Researcher: The target is a WXG100 family type VII secretion target from Lachnotalea sp. AF33-28: MTGEEIDREYQRAAMRAEELESLAAGLRRLSGEEYESALSDIRCAWRGESAQQYLRRANELSQEIMHCSAELLMSAQSLRAEAAAVRDAKKRAAVRAN

The starting binder is a nanobody, numbered sequentially: QVQLVESGGGLVQAGGSLRLSCAASGSISSINVMGWYRQAPGKQRELVATITSSGTPEYADSVKGRFTISRDNAKNTVYLQMNSLKPEDTAVYYCRHFERRGGRTSGYWGQGTQVTVSS

Where does it sit?

Modeller: Against the target's helices. The binder's CDR1 and CDR2 meet target Leu73, Met74 and Gln77, CDR3 covers the face from His67 to Ser75, and the framework reaches Arg28, Glu36 and Met66. Structures and outcomes here are all computed predictions, not measurements.

Researcher: Is Thr50Asn/Ser54Asp/Glu58Gly likely to gain or lose affinity?

Modeller: Predicted to gain, greatly. These CDR2 mutations give up a salt bridge to target Arg28 and backbone hydrogen bonds to Gln77. However, binder Tyr59 gains a backbone bond to Arg28, while Arg100 and Thr105 add polar contacts with target Glu71. The binder may settle better, though no single mutation can be credited. This becomes the current lead.

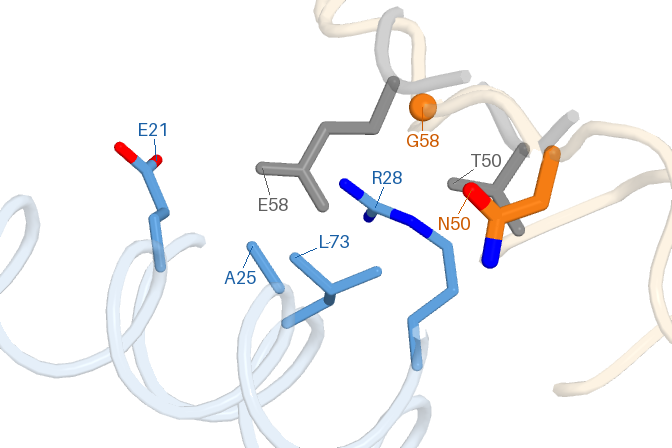
Glu58Gly and Thr50Asn near target Arg28 and Leu73, with old side chains gray, new ones orange and target residues blue. Here and below, any dashes link polar atoms that lie close in one sampled model; the text follows the consensus of the predictions, so the two can differ.

Researcher: Does Thr52Ile/Tyr59Phe/Thr105Arg leave binding unchanged?

Modeller: No, predicted binding falls sharply, with no reliable placement. In the current lead, Thr52 rests against target Leu73 and Gln77, and Thr105 hydrogen-bonds to Glu71. Larger replacements may crowd both spots.

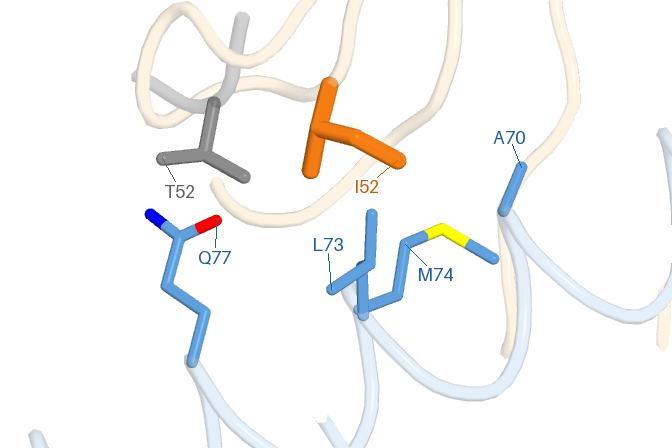
Thr52Ile near target Leu73 and Gln77.

Researcher: How does Val33Leu/Thr52Ser/Phe98Ser look?

Modeller: Very poor: modelled binding deteriorates and the pose is uncertain. Phe98 in CDR3 covers target His67, Ala70 and Met74, a largely nonpolar patch that serine probably cannot fill. The other mutations alter contacts with Leu73.

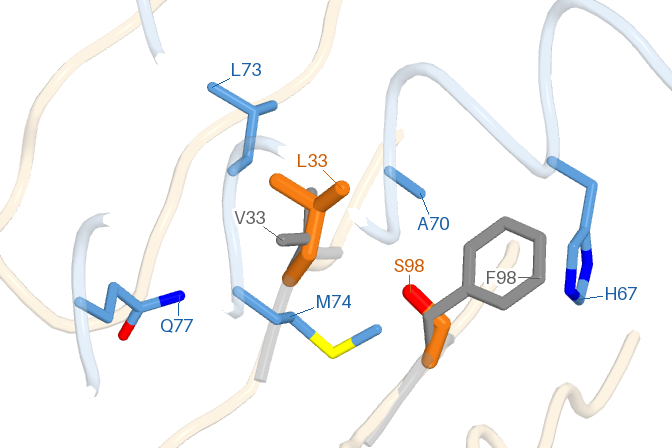
Val33Leu and Phe98Ser near target Ala70, Leu73 and Met74, overlaid on the earlier pose.

Researcher: True or false: Ser30Arg/Gly58Ser/Phe98Pro binds less well than the current lead.

Modeller: True, far less well by prediction, with no dependable pose. Ser30 and Gly58 only graze the target, so I suspect proline, which removes the aromatic ring and constrains the backbone.

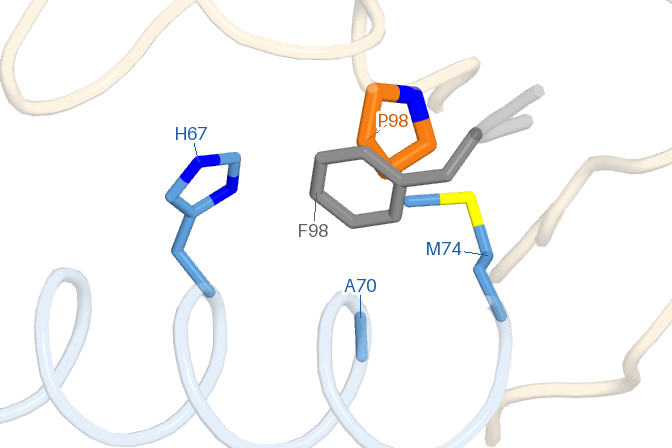
Phe98Pro near target His67, Ala70 and Met74.

Researcher: Does Ile31Ala/Thr52Ile/Asp54Gln leave affinity intact?

Modeller: No, expected affinity drops steeply and the placement is unresolved. Ile31 in CDR1 lies against target Met74 and Gln77, which alanine would cover less well. Thr52Ile also recurs, so the cause is ambiguous.

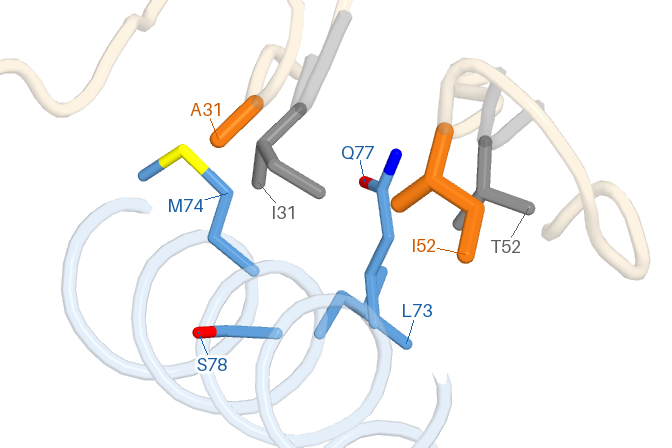
Thr52Ile and Ile31Ala near target Leu73, Met74 and Gln77.

Researcher: Does Asn50Ile/Phe98Ala damage binding?

Modeller: It does, severely, in the prediction, and no clear pose emerges. Asn50 only brushes target Leu73, making the loss of Phe98's broad contact the likelier cause.

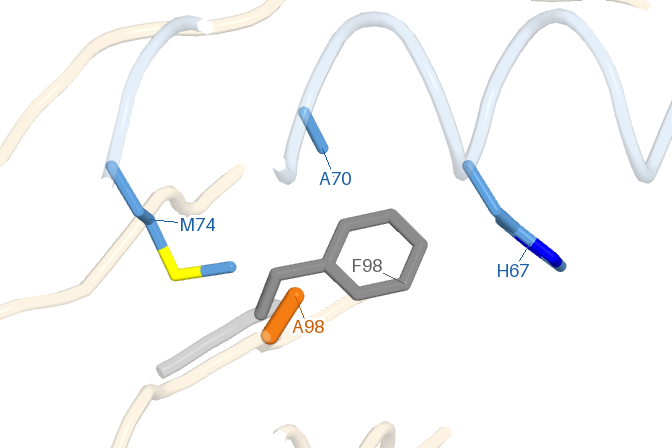
Phe98Ala near target His67, Ala70 and Met74.

Researcher: Would Ser30Arg/Phe98Arg/Arg100Tyr gain or lose affinity?

Modeller: It is predicted to lose heavily, without a trustworthy pose. Besides replacing Phe98, it removes Arg100, which forms a salt bridge with target Glu71, hydrogen-bonds to its backbone and to Ser75, and leans on Met74. Tyrosine lacks that charge.

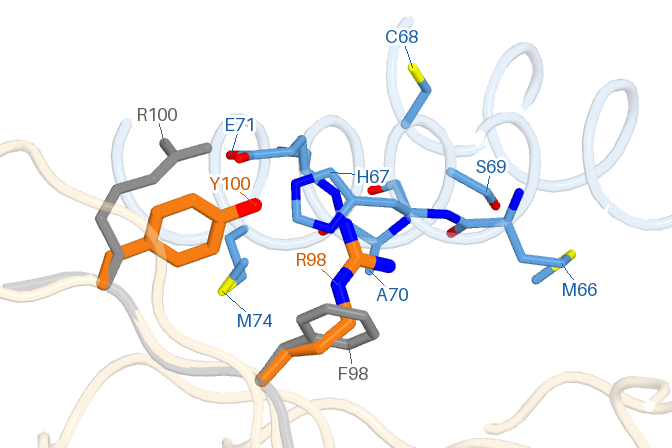
Arg100Tyr and Phe98Arg near target His67, Glu71 and Met74, overlaid on the earlier pose.

Researcher: Is binding unchanged with Asp54Tyr/Arg100Ile?

Modeller: No, computed binding goes far down, and the binder has no convincing position. Asp54 only skims target Gln77 and Arg80, whereas isoleucine cannot make any of Arg100's polar side-chain contacts.

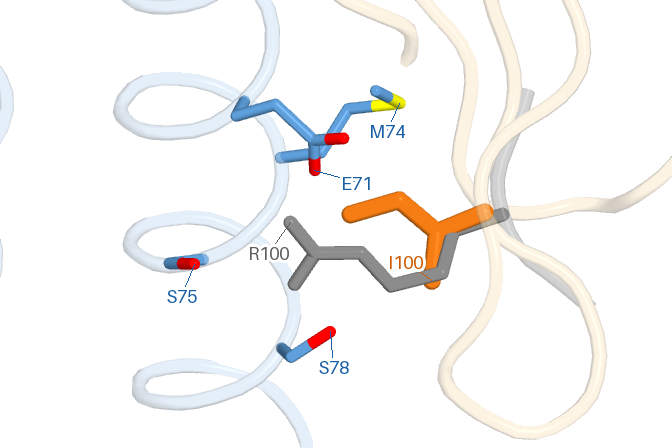
Arg100Ile near target Glu71, Met74 and Ser75, overlaid on the earlier pose.

Researcher: How about Asp54Thr/Arg100Lys?

Modeller: Poor: predicted binding weakens. Lysine keeps target Met74 and Ser75 but loses both links to Glu71, while Thr54 makes no lasting contact. Positive charge alone seems insufficient; arginine's reach and branched tip may matter.

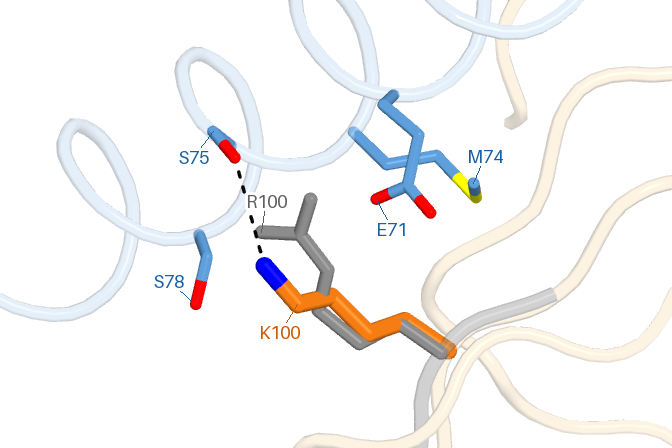
Arg100Lys near target Glu71, Met74 and Ser75.

Researcher: True or false: Ile31Thr/Gly58Arg/Tyr59Phe falls short of the current lead.

Modeller: True, it is expected to bind less well. Thr31 keeps target Met74 but loses Gln77, and Phe59 lacks the backbone bond to Arg28. Arg58 reaches Leu73, but binder Asn32 and Thr52 also lose contacts with Gln77, suggesting a looser fit there.

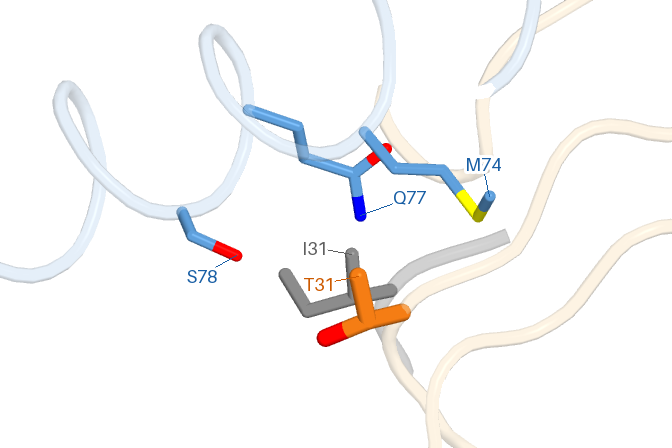
Ile31Thr near target Met74 and Gln77.

Researcher: Is affinity intact with Ser53Thr/Gly58Ser/Phe98Lys?

Modeller: No, modelled affinity drops sharply. Thr53 preserves the hydrogen bond to target Gln77, but Lys98 leaves the nonpolar patch for a salt bridge with Glu71. The binder shifts, and its Val33 loses target Leu73. The new contacts apparently cannot compensate.

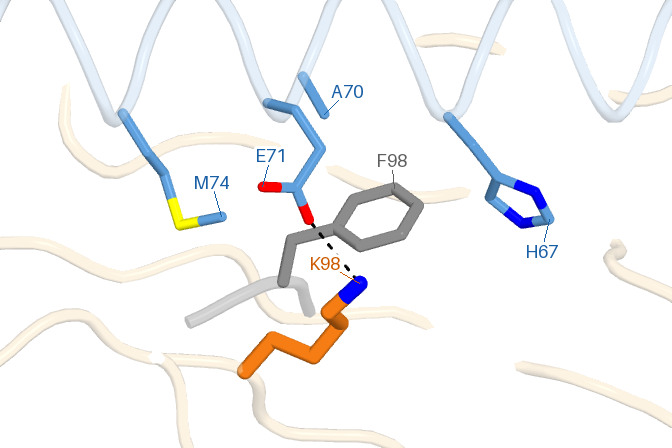
Phe98Lys near target His67, Glu71 and Met74.

Researcher: Does Asp54Ser/Phe98Ile/Thr105Ala harm binding?

Modeller: It does; predicted binding suffers. Ile98 retains target Ala70 and Met74 but misses His67, and Ala105 loses Met74 and the hydrogen bond to Glu71. Binder Ser53 and Ser54 regain backbone bonds to Gln77, seemingly too little to offset the thinner CDR3 contact.

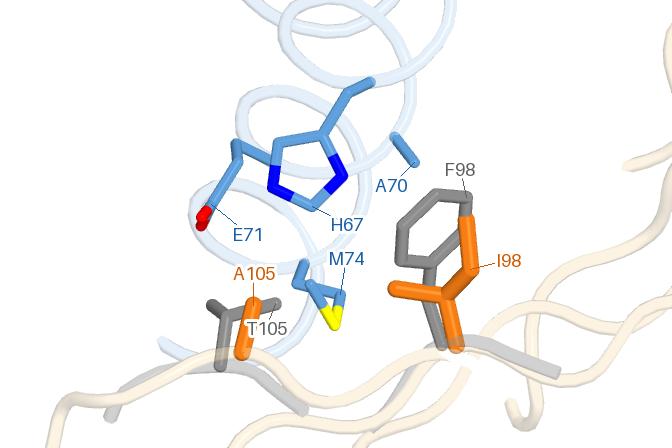
Phe98Ile and Thr105Ala near target His67, Glu71 and Met74.

Researcher: Is Thr52His/Arg100Ser likely to gain or lose affinity?

Modeller: A large loss is predicted, with the pose in doubt. Serine is probably too short to span target Glu71 and Ser75, and histidine may crowd Leu73 and Gln77.

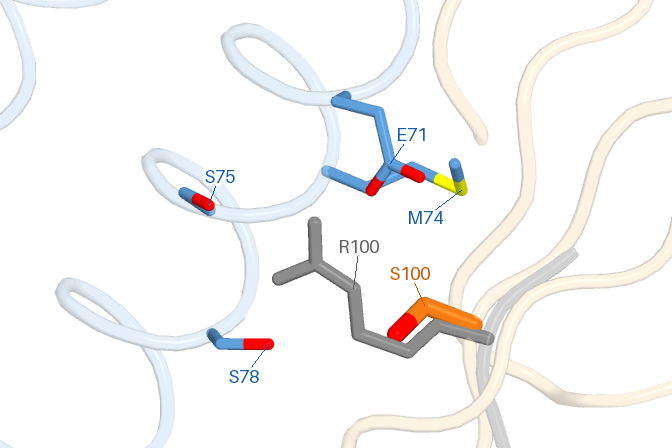
Arg100Ser near target Glu71 and Ser75, overlaid on the earlier pose.

Researcher: Does Val33Asn/Arg100Asn leave binding unchanged?

Modeller: No, expected binding plunges and the placement is unreliable. One asparagine replaces a hydrophobic contact with target Leu73; the other lacks arginine's length and charge for Glu71. Either could be responsible.

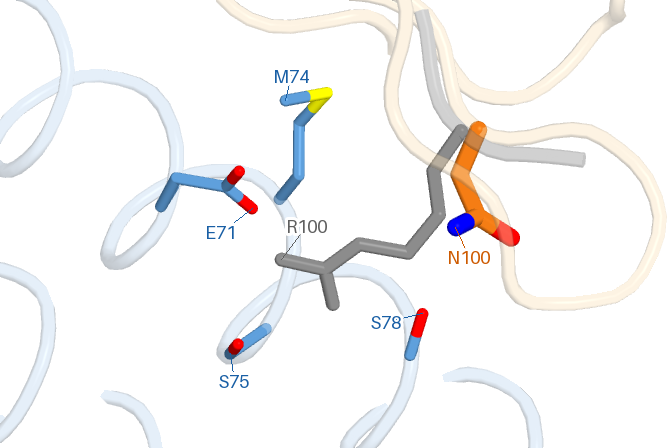
Arg100Asn near target Glu71 and Ser75, overlaid on the earlier pose.

Researcher: How does Ile31Tyr/Thr52His/Arg100Leu look?

Modeller: Very poor for modelled binding, with no settled pose. Leucine might suit target Met74 but cannot bond to Glu71 or Ser75, and the two new rings may overfill the space around Gln77.

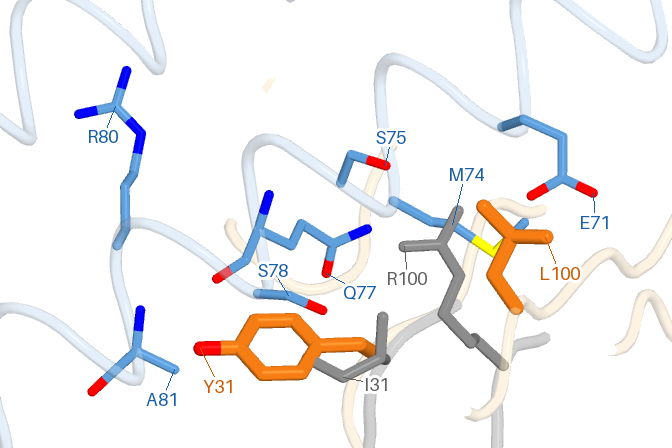
Arg100Leu and Ile31Tyr near target Glu71, Met74 and Gln77, overlaid on the earlier pose.

Researcher: True or false: Gly58Glu/Phe98Leu/Ser106Asp no longer matches the current lead.

Modeller: True, predicted binding is weaker. Yet Leu98 keeps Phe98's partners, Glu58 restores the salt bridge to target Arg28, and position 106 stays clear of the target. The cost may lie in binder Val33 and Thr52 losing target Leu73, and Leu47 losing Met66.

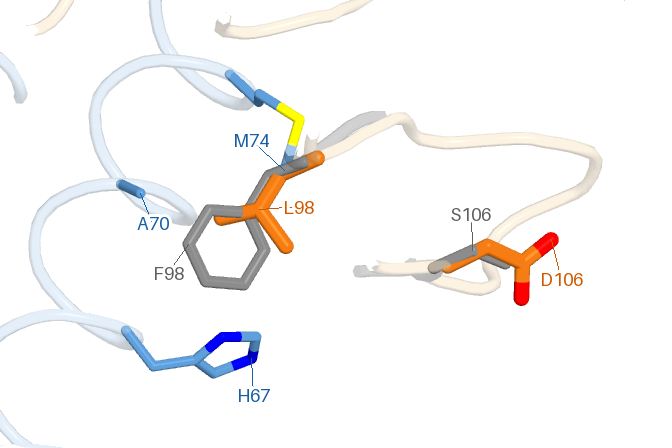
Phe98Leu near target His67, Ala70 and Met74.

Researcher: Does Ile31Phe/Phe98Trp/Arg100Asn preserve affinity?

Modeller: No, computed affinity falls steeply, leaving no credible pose. All three original residues touch target Met74. Larger rings may not fit there, but Arg100's polar contacts go too, so tryptophan cannot be judged alone.

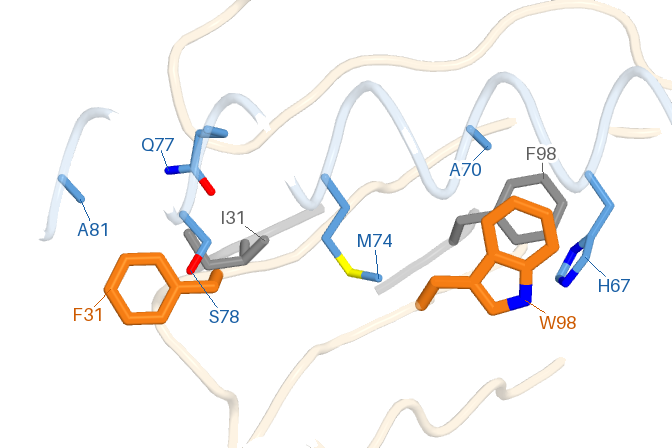
Ile31Phe and Phe98Trp near target His67, Met74 and Gln77.

Researcher: Does Gly58Phe/Arg100Gly damage binding?

Modeller: It does, greatly, as predicted, and the pose is indeterminate. Glycine offers no side chain to target Glu71, Met74 or Ser75, while phenylalanine adds bulk near Arg28.

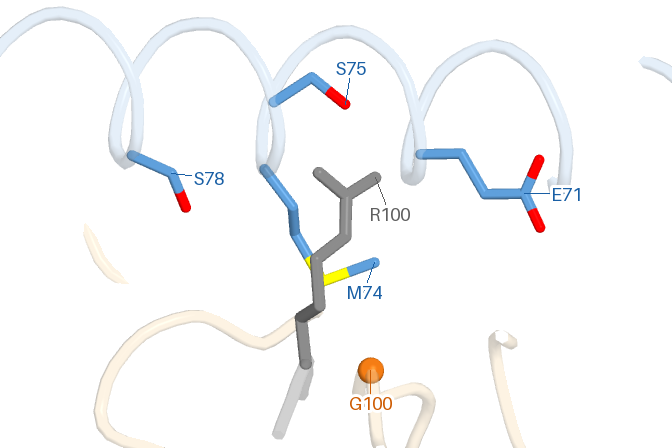
Arg100Gly near target Glu71, Met74 and Ser75.

Researcher: Is Thr56Val/Gly107Ser likely to gain or lose affinity?

Modeller: Predicted to gain. Val56 in CDR2 only grazes target Glu21 and Arg80, and Ser107 in CDR3 makes no lasting contact, so the effect looks indirect. Binder Asp54 now meets target Gln77 and forms a salt bridge with Arg80, and Val33 adds Met74, although Thr52 loses Gln77. Both mutations enter the current lead.

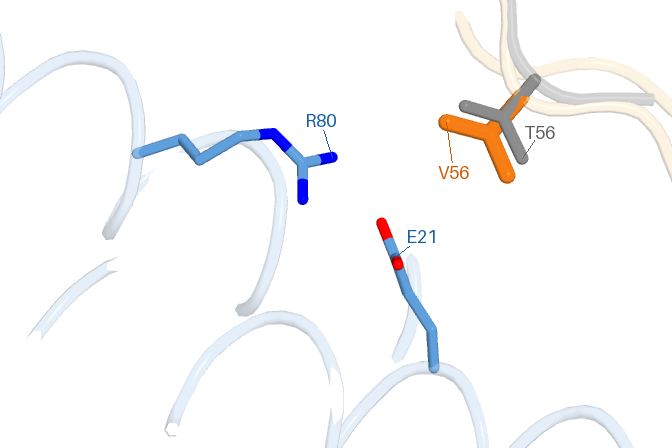
Thr56Val near target Glu21 and Arg80.

Researcher: Which design is best overall?

Modeller: That one, carrying Thr50Asn/Ser54Asp/Thr56Val/Glu58Gly/Gly107Ser: QVQLVESGGGLVQAGGSLRLSCAASGSISSINVMGWYRQAPGKQRELVANITSDGVPGYADSVKGRFTISRDNAKNTVYLQMNSLKPEDTAVYYCRHFERRGGRTSSYWGQGTQVTVSS

Its predicted binding is far better than the start's, though the interface is only moderately certain.

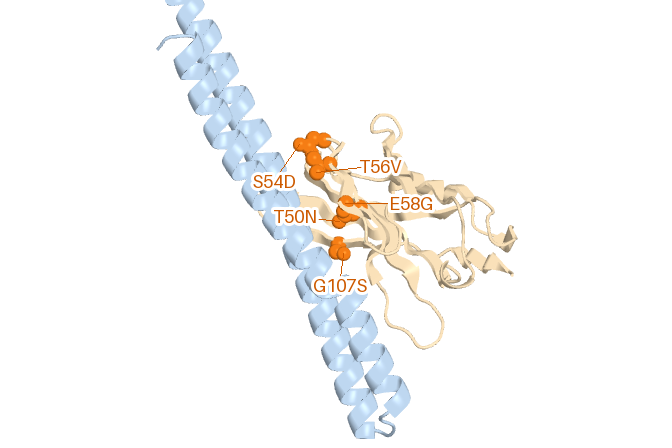
The final complex, target pale blue and binder pale orange, with side chains that differ from the start as orange spheres.

Researcher: What does this target want from a binder?

Modeller: The predictions favor hydrophobic cover of target His67, Ala70, Leu73 and Met74, supplied by binder Phe98, Ile31 and Val33. Around that, they favor arginine at 100 for target Glu71 and Ser75, threonine at 105 for Glu71, serine at 53 for Gln77, and aspartate at 54 for Arg80. Small residues at 52 and 58 accompany the best results, with binder Tyr59's backbone holding target Arg28 and framework Leu47 touching Met66.

They argue against small or charged residues at 98, replacing Arg100 or Thr52, and adding a salt bridge at the expense of nonpolar contact. Like charges also remain close: binder Asp61 by target Glu33, and binder Lys64 by target Arg28. Since every trial combines mutations, these preferences for single positions remain inferences.